# Changing a nanobody against a secreted protein, step by step

The target is identified as "Secreted protein", and its sequence may cover a single domain.

Target sequence: MRSTIVPVALGTACVAAMTLGTGPAAAAAPTTAPPRGSGWEPAPSAPWDVAAGERCAFAIHGEPIVDEVVRRELPPPAEGVTRSAYKGDLVVRVTNKETGAHYDADVSGSAVVDVHASGAQFWRVVGPVLVGVGDGNLARGMYVVDGVYTIGISPTGSKTVTGPLVTTDSVCDRIA

Starting nanobody, numbered sequentially along the chain, as is the target: EVQLVESGGGLVQAGGSLRLSCVASGIDLEYDMVAWYRQPPGNERDWVATILEDRLFYADSVKGRFTVSRDNAKNTLYLQMNSLEPEDTATYYCWDFDDEIWGQGTLVTVSS

In silico complex, binder last:
């Protein structure tokens, strides 16, 4: 269905660099970046919406309420792969759109992210990030994942979280 | 061929200090997520510290006493261990998350 291409909101979820909701196409903002500079540049996260049943049983809205995220490009590890570093303070207010209940998630983790031309991503993460899981090794939901871990994202958006120190905190449960 | 080689282990008195090194070859550590682990005698490997880019993360048991760092020119990861305690006795390993490879380990023995 052609409409699925448009409503797949790739830009919204992908632009939320420390929020792992959807595919990488919008994160390809560093696609043709010049040789990596030595400095960090602002990389603000976009607000987003997720329909009922896609992550939580109810529709949710994410709104960055503190956003000092910065990004820098790193040398690409291979042809067709973009590598970027992210860090900085991020608090995302996640709101249950049916009730108005919300949780302010501190998701100020640091990451190095590889984005492949296929749409696959590989995230190396220290600290908390917001991870929306539709399919993967966690139950469908919205989580603050914290610790020292990696996140593999398939081209279709399936997420695998693995690491020596991983805690998960269900945002859906908090704002149900 | 990717290799990680740890060195700098030895016998030290409680309260003392040691600096461990992990020299990498066949890979460039600068952008990798790289960690120190340790394996106490008869136990599983435990995570100690991680460096990612310019970010450092430590297990609670070592925070404030251990410092991880990297020298990109020497492609070497370091672990500075201060205020050592007998429970720090272990074989110390470096681990590269990107290539999923371990070094051979270096033994640290902290005597009381």
């Amino acid at each position: 269905m052609r409409s699925t291409i448009v409503p797949v909101a790739l830009g919204t979820a992908c632009v939320a660099a420390m929020t792992l909701g959807t595919g990488p196409a919008a994160a390809a903002a560093p696609t043709t970046a010049p040789p990596r500079g030595s400095g960090w540049e602002p990389a603000p996260s976009a607000p987003w919406d997720v329909a009922a049943g896609e992550r939580c049983a109810f529709a949710i809205h994410g709104e960055p309420i503190v956003d000092e995220v910065v990004r820098r490009e790193l040398p690409p590890p291979a042809e067709g792969v973009t590598r970027s570093a992210y860090k900085g303070d991020l608090v995302v207010r996640v709101t249950n759109k049916e009730t108005g209940a919300h949780y302010d998630a501190d998701v100020s983790g640091s990451a190095v992210v590889d984005v492949h031309a296929s749409g696959a991503q590989f995230w190396r993460v220290v600290g908390p990030v917001l991870v929306g899981v539709g399919d993967g090794n966690l139950a469908r939901g919205m989580y603050v994942v914290d610790g020292v871990y990696t996140i593999g994202i398939s081209p279709t958006g399936s997420k695998t979280v693995t690491g020596p120190l991983v805690t998960t905190d269900s945002v859906c449960d908090r704002i149900a | 061929e990717v290799q990680l080689v740890e060195s700098g282990g030895g016998l030290v008195q409680a309260g003392g200090s040691l600096r461990l090194s992990c020299v990498a070859s066949g890979i460039d550590l600068e952008y990798d997520m790289v960690a120190w682990y340790r394996q106490p005698p008869g136990n599983e490997r435990d995570w100690v510290a991680t460096i990612l880019e310019d970010r450092l993360f430590y297990a609670d048991s070592v925070k404030g006493r251990f410092t991880v760092s990297r020298d990109n020119a020497k492609n070497t990861l370091y672990l500075q261990m201060n205020s050592l305690e007998p429970e720090d006795t272990a074989t110390y390993y470096c681990w590269d998350f990107d290539d999923e490879i371990w070094g051979q380990g270096t033994l640290v023995t902290v005597s009381s």

All structures and binding effects here are computed predictions that would need testing by experiment.

## Step 1: Met33Tyr and Leu52Phe

With Met33Tyr in the binder's CDR1 loop and Leu52Phe in CDR2, predicted affinity decreases sharply against the starting design, our first reference. Met33 rests against the target's Arg124 and Val148, and Leu52 nestles among its Ala111, Val112, Arg124, Val125 and Val126. Afterwards the nanobody shifts, leaving Tyr33 on target Val126 and Phe52 on Ser110 and Val126. One or both rings may be too bulky.

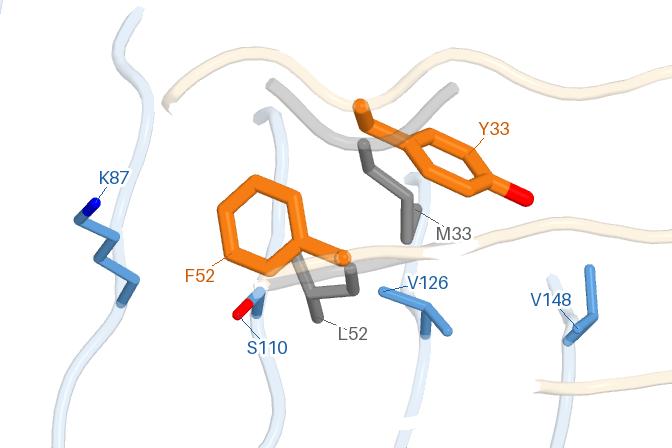
Met33Tyr and Leu52Phe near target Ser110, Val126 and Val148, with the old binder laid onto the new pose, old side chains gray, new ones orange and target residues blue. Throughout, dashed lines are the polar contacts of just the one model drawn; only those that persist from model to model count as bonds in the text.

## Step 2: Tyr31Phe and Phe97Arg

Pairing Tyr31Phe in CDR1 with Phe97Arg in CDR3 makes the nanobody far less likely to bind, by the model. In the reference, Tyr31 touches target Leu74 and Pro75, while Phe97 covers target Val148, Thr150 and Pro164. The variant cannot be placed reliably, so repulsion between the new arginine and the target's Arg124 is only a guess.

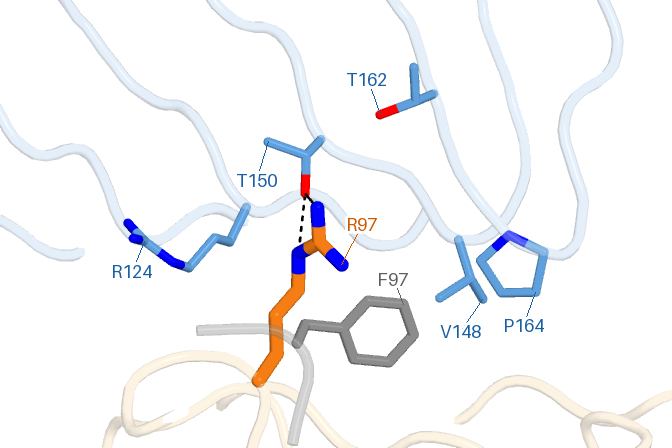
Phe97Arg with target Arg124, Val148, Thr150 and Pro164.

## Step 3: Tyr31Phe and Phe97Asp

Tyr31Phe with Phe97Asp leaves predicted affinity about the same, and the reference stays. Phe31 keeps the tyrosine's contacts and adds a backbone hydrogen bond to target Arg83. Asp97 gives up the ring's hydrophobic contacts for a salt bridge with target Arg124. Some packing is lost elsewhere, so gains and losses may cancel.

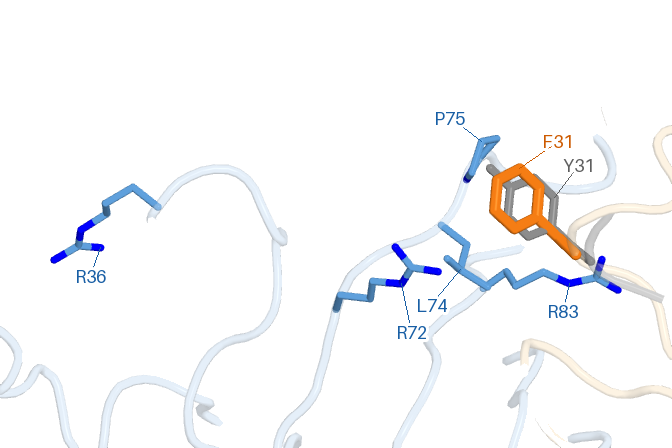
Tyr31Phe beside target Leu74, Pro75 and Arg83.

## Step 4: Asp98Trp

Asp98Trp, in CDR3, is predicted to weaken binding greatly. The aspartate forms salt bridges with the target's Arg83 and Arg124, whereas tryptophan only leans on Arg124, which also loses touch with binder Leu52. The large ring apparently fails to repay the lost charge pairing and may crowd its neighbors.

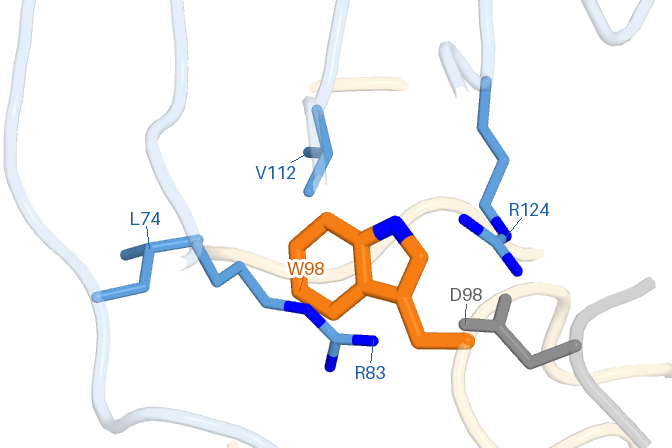
Asp98Trp with target Arg83, Val112 and Arg124.

## Step 5: Glu53Tyr and Arg55Pro

After Glu53Tyr and Arg55Pro, both in CDR2, predicted affinity decreases. Position 53 exchanges a salt bridge with target Arg72 for contacts with Trp40, Ala85 and Val112 and a hydrogen bond to the Tyr86 backbone. Pro55 only grazes target Ser110, to which the arginine was hydrogen-bonded. Proline cannot donate that bond and restricts the loop, which could outweigh the new packing, though neither change is tested alone.

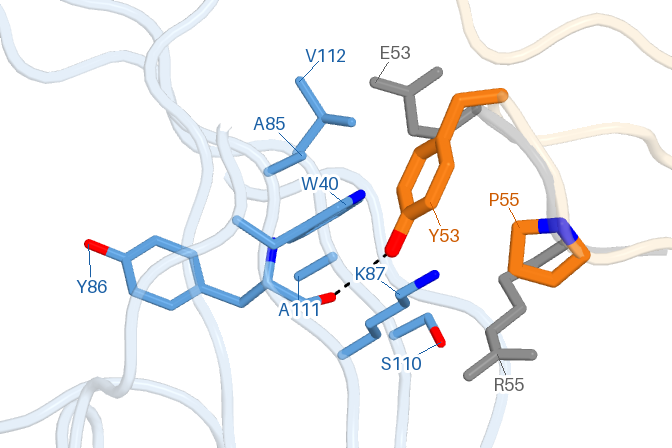
Glu53Tyr and Arg55Pro near target Trp40, Ala85, Tyr86 and Ser110.

## Step 6: Leu52Tyr

Leu52Tyr alone leaves the design much less likely to bind, by the model. Leucine sits snugly against the target strands carrying Ala111 and Val125, and with tyrosine no trustworthy bound arrangement emerges. Together with step 1, this suggests the spot has little room for an aromatic ring.

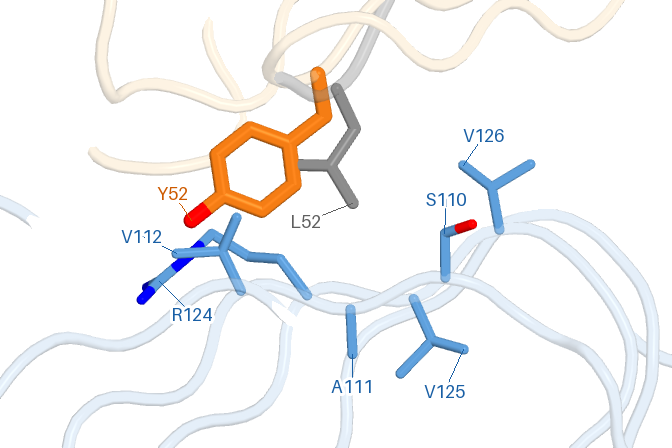
Leu52Tyr laid onto the earlier design's pose, among target Ala111, Val112, Val125 and Val126.

## Step 7: Phe57Gln

Phe57Gln, in CDR2, is predicted to strengthen binding greatly, and this design becomes the reference. The phenylalanine lies across target Val126, Gly147 and Val148, while glutamine touches only Val148. The contacts do not explain the gain, although a flexible, polar side chain may be easier to accommodate here.

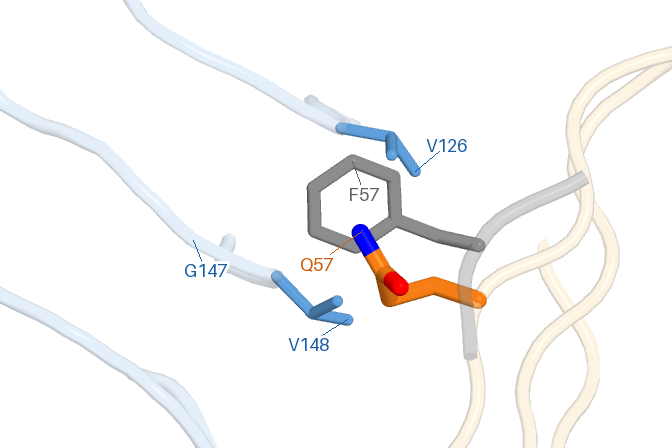
Phe57Gln beside target Val126, Gly147 and Val148.

## Step 8: Tyr31Phe and Asp98His

When Tyr31Phe is combined with Asp98His, predicted affinity increases, and both join Gln57 in the reference. The ring at 31 moves from target Leu74 and Pro75 to Trp40, Arg72 and Leu74. His98 gives up the aspartate's salt bridges and settles against target Val112 and Arg124. It also removes a negative charge close to target Asp114, which may offset that loss.

Elsewhere, binder Met33 gains target Val125 and Val126, Leu52 loses some packing, and Glu53 loses its salt bridge. Neither change can take the credit alone.

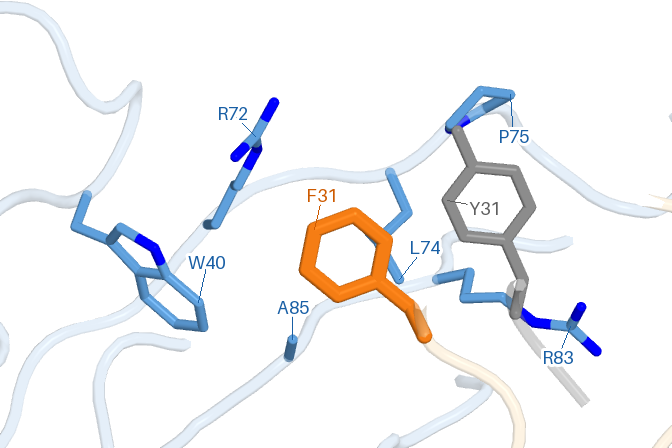
Tyr31Phe with target Trp40, Arg72, Leu74 and Pro75.

## Step 9: Glu53Leu and Arg55Lys

Glu53Leu and Arg55Lys together make the nanobody more likely to bind, by the model, and both are carried forward. Leu53 keeps the glutamate's contacts with target Trp40 and Ser110 and adds Ala85. Lys55 retains a hydrogen bond to the target's Ser108 backbone and adds one to Ser110, while binder Asp54 picks up target Lys87 and Ser110. Leucine plausibly suits this largely nonpolar patch better than an unpaired charge, but the new hydrogen bonds could matter as much.

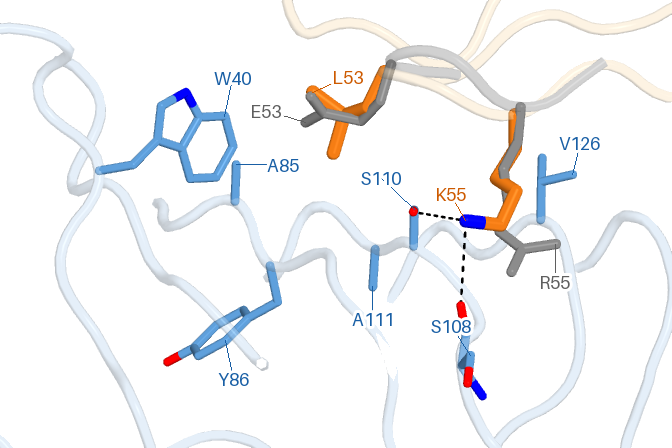
Glu53Leu and Arg55Lys near target Trp40, Ala85, Ser108 and Ser110.

## Step 10: Phe31Tyr

Phe31Tyr restores the original residue with no real change in predicted affinity, so the reference keeps phenylalanine. Both rings now lie against target Arg72 and Leu74, and the tyrosine hydroxyl adds a hydrogen bond to Arg72. Such a bond may earn little because both partners must give up bonds to water to form it.

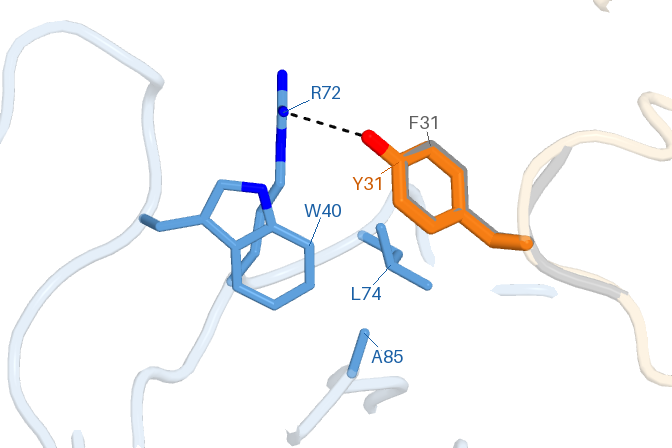
Phe31Tyr beside target Arg72 and Leu74.

## Step 11: Asp54Glu

With Asp54Glu in CDR2, the design is about as likely to bind as the reference, by the model, and Asp54 stays. Either acid touches target Lys87 and hydrogen-bonds to Ser110, while binder Lys55 trades its own bond with that serine for simple contact. The extra methylene seems tolerated without reaching anything new.

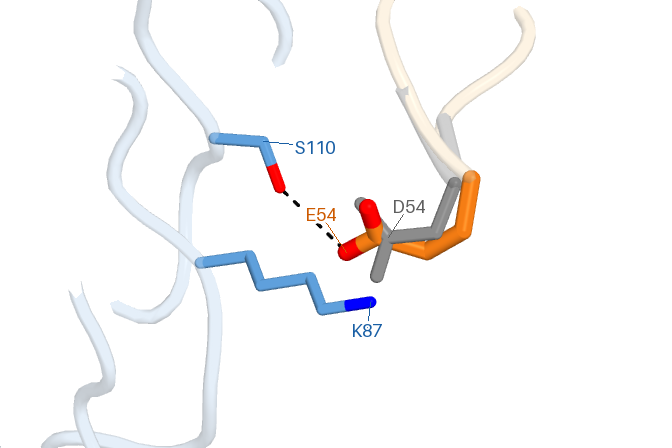
Asp54Glu with target Lys87 and Ser110.

## Step 12: Phe31Trp

Phe31Trp is predicted to leave binding essentially unchanged and is not kept. The larger ring holds on to target Arg72 and Leu74 and reaches Trp40. Binder Leu53 meanwhile loses Trp40, though it and Leu52 gain target Val112. The packing looks redistributed more than improved.

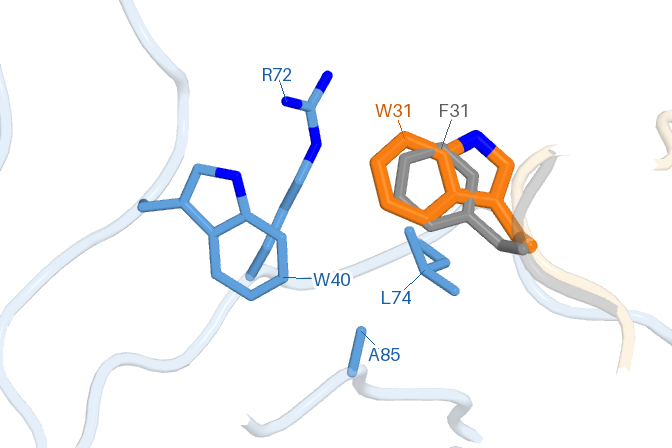
Phe31Trp near target Trp40, Arg72 and Leu74.

## Step 13: Phe97Ala

After Phe97Ala, predicted affinity holds steady, and the reference stands. By now Phe97 touches only the target's Pro164, and alanine merely brushes its Arg124. Binder Met33 loses some packing while Leu52 gains a little. Removing a whole ring at no evident cost suggests that it contributes little in this design.

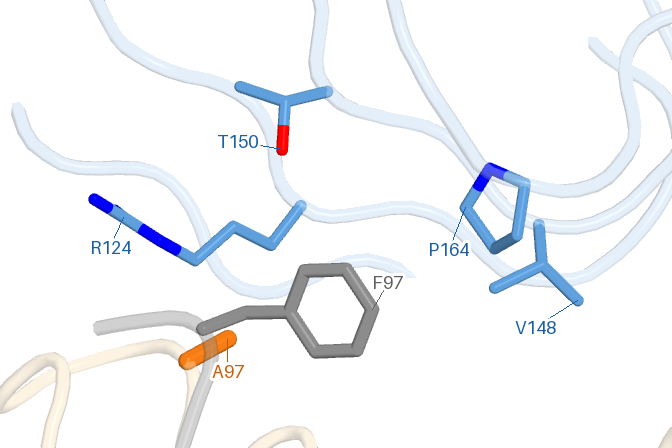
Phe97Ala with target Arg124, Val148 and Pro164.

## Step 14: Leu52Ser and Leu53His

Leu52Ser with Leu53His is predicted to weaken binding severely. Ser52 hydrogen-bonds to target Ser110 and still meets Val126, but loses Ala111 and Val125. His53 leaves target Trp40 and Ala85 and scarcely reaches Ser110. The nanobody shifts, drawing its Met33 away from target Arg124 and Val148. The leucines probably form a hydrophobic anchor that this polar pair cannot replace.

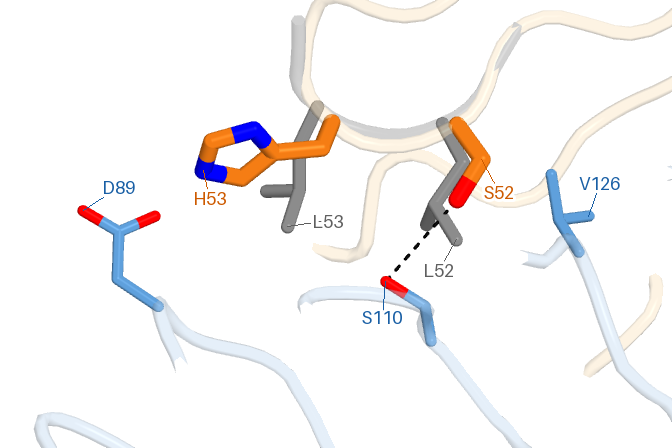
Leu52Ser and Leu53His near target Asp89, Ser110 and Val126, with the old binder laid onto the new pose.

## Step 15: Gln57Ala and His98Phe

Gln57Ala and His98Phe together make little difference to predicted affinity, and neither is adopted. Where Gln57 meets target Val148 and Leu165, alanine just skims Val126 and Val148. Phe98 keeps the histidine's contacts with target Val112 and Arg124 and adds Arg83. Both changes may be harmless, or a loss at one may mask a gain at the other.

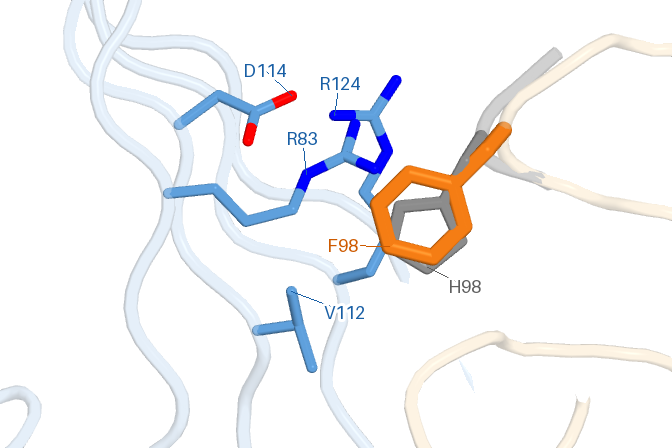
His98Phe among target Arg83, Val112, Asp114 and Arg124.

## Step 16: Leu52Gly and Phe97Met

The nanobody carrying Leu52Gly and Phe97Met is less likely to bind, by the model. Without a side chain, position 52 makes only faint contact with target Ser110 and Val126, and binder Met33 and Leu53 take over contact with target Ala111. Met97 meets target Arg124 and Thr150 in place of Pro164. Since position 97 tolerates alanine, the missing leucine is the likelier cause.

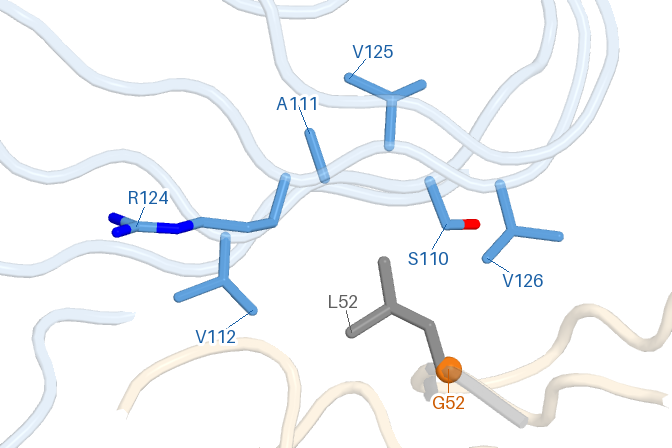
Leu52Gly with target Ser110, Ala111, Val125 and Val126.

## Step 17: Leu53Ile

Leu53Ile leaves predicted affinity level with the reference, which keeps its leucine. Isoleucine retains contact with target Trp40 but loses Ala85 and Ser110. Hydrophobic contact with the tryptophan may therefore be most of what this position needs to supply.

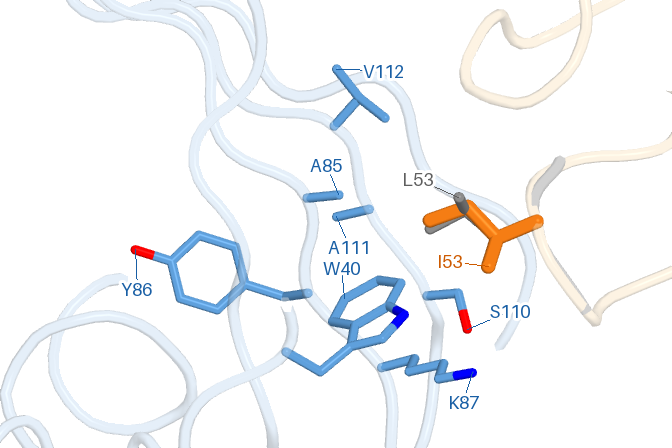
Leu53Ile near target Trp40, Ala85 and Ser110.

## The resulting design

The best design is the reference set in step 9, carrying Tyr31Phe, Glu53Leu, Arg55Lys, Phe57Gln and Asp98His. Its predicted affinity is far higher than that of the starting nanobody, and its interface is modelled with confidence.

Final sequence: EVQLVESGGGLVQAGGSLRLSCVASGIDLEFDMVAWYRQPPGNERDWVATILLDKLQYADSVKGRFTVSRDNAKNTLYLQMNSLEPEDTATYYCWDFHDEIWGQGTLVTVSS

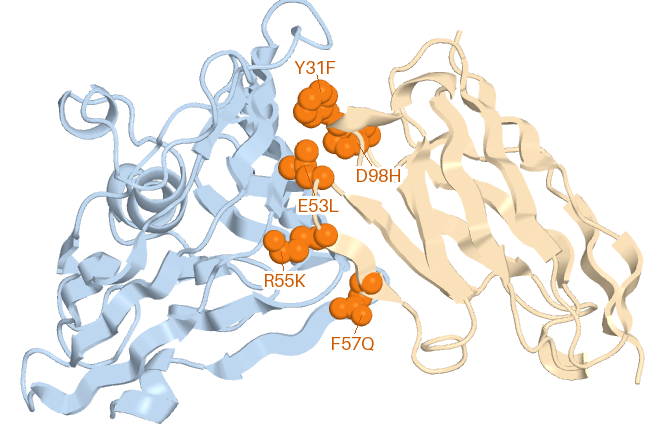
The whole final complex, with the target pale blue, the binder pale orange and the side chains that differ from the start as orange spheres.

## What this target wants from a binder

The predictions favor medium-sized hydrophobic side chains at the center, where binder Leu52 and Met33 cover the target strands around Ala111, Val125, Val126 and Val148. Every variant replacing Leu52 fares worse, though only tyrosine is tested alone. Binder Trp47 and Thr50, never varied, extend this surface over target Val148, with the tryptophan also reaching Pro164 and Leu165.

Beside that core, the model prefers leucine or isoleucine at binder position 53, facing target Trp40. It accepts either acid at 54 and does well with lysine at 55, which provide hydrogen bonds around target Ser108 and Ser110. At binder position 57, glutamine in place of phenylalanine gives the clearest predicted gain from a single change.

Other binder positions are more forgiving. Phenylalanine, tyrosine and tryptophan all serve at 31, and 97 can do without its ring. Histidine or phenylalanine fits at 98, against target Val112 and Arg124, although each is tried only alongside another change.

The predictions argue against aromatic, small polar or absent side chains at binder position 52, and against tryptophan at 98. Tyrosine at 33, proline at 55, arginine at 97 and tyrosine or histidine at 53 also deserve caution, with the caveat that each appears only as half of an unfavorable pair.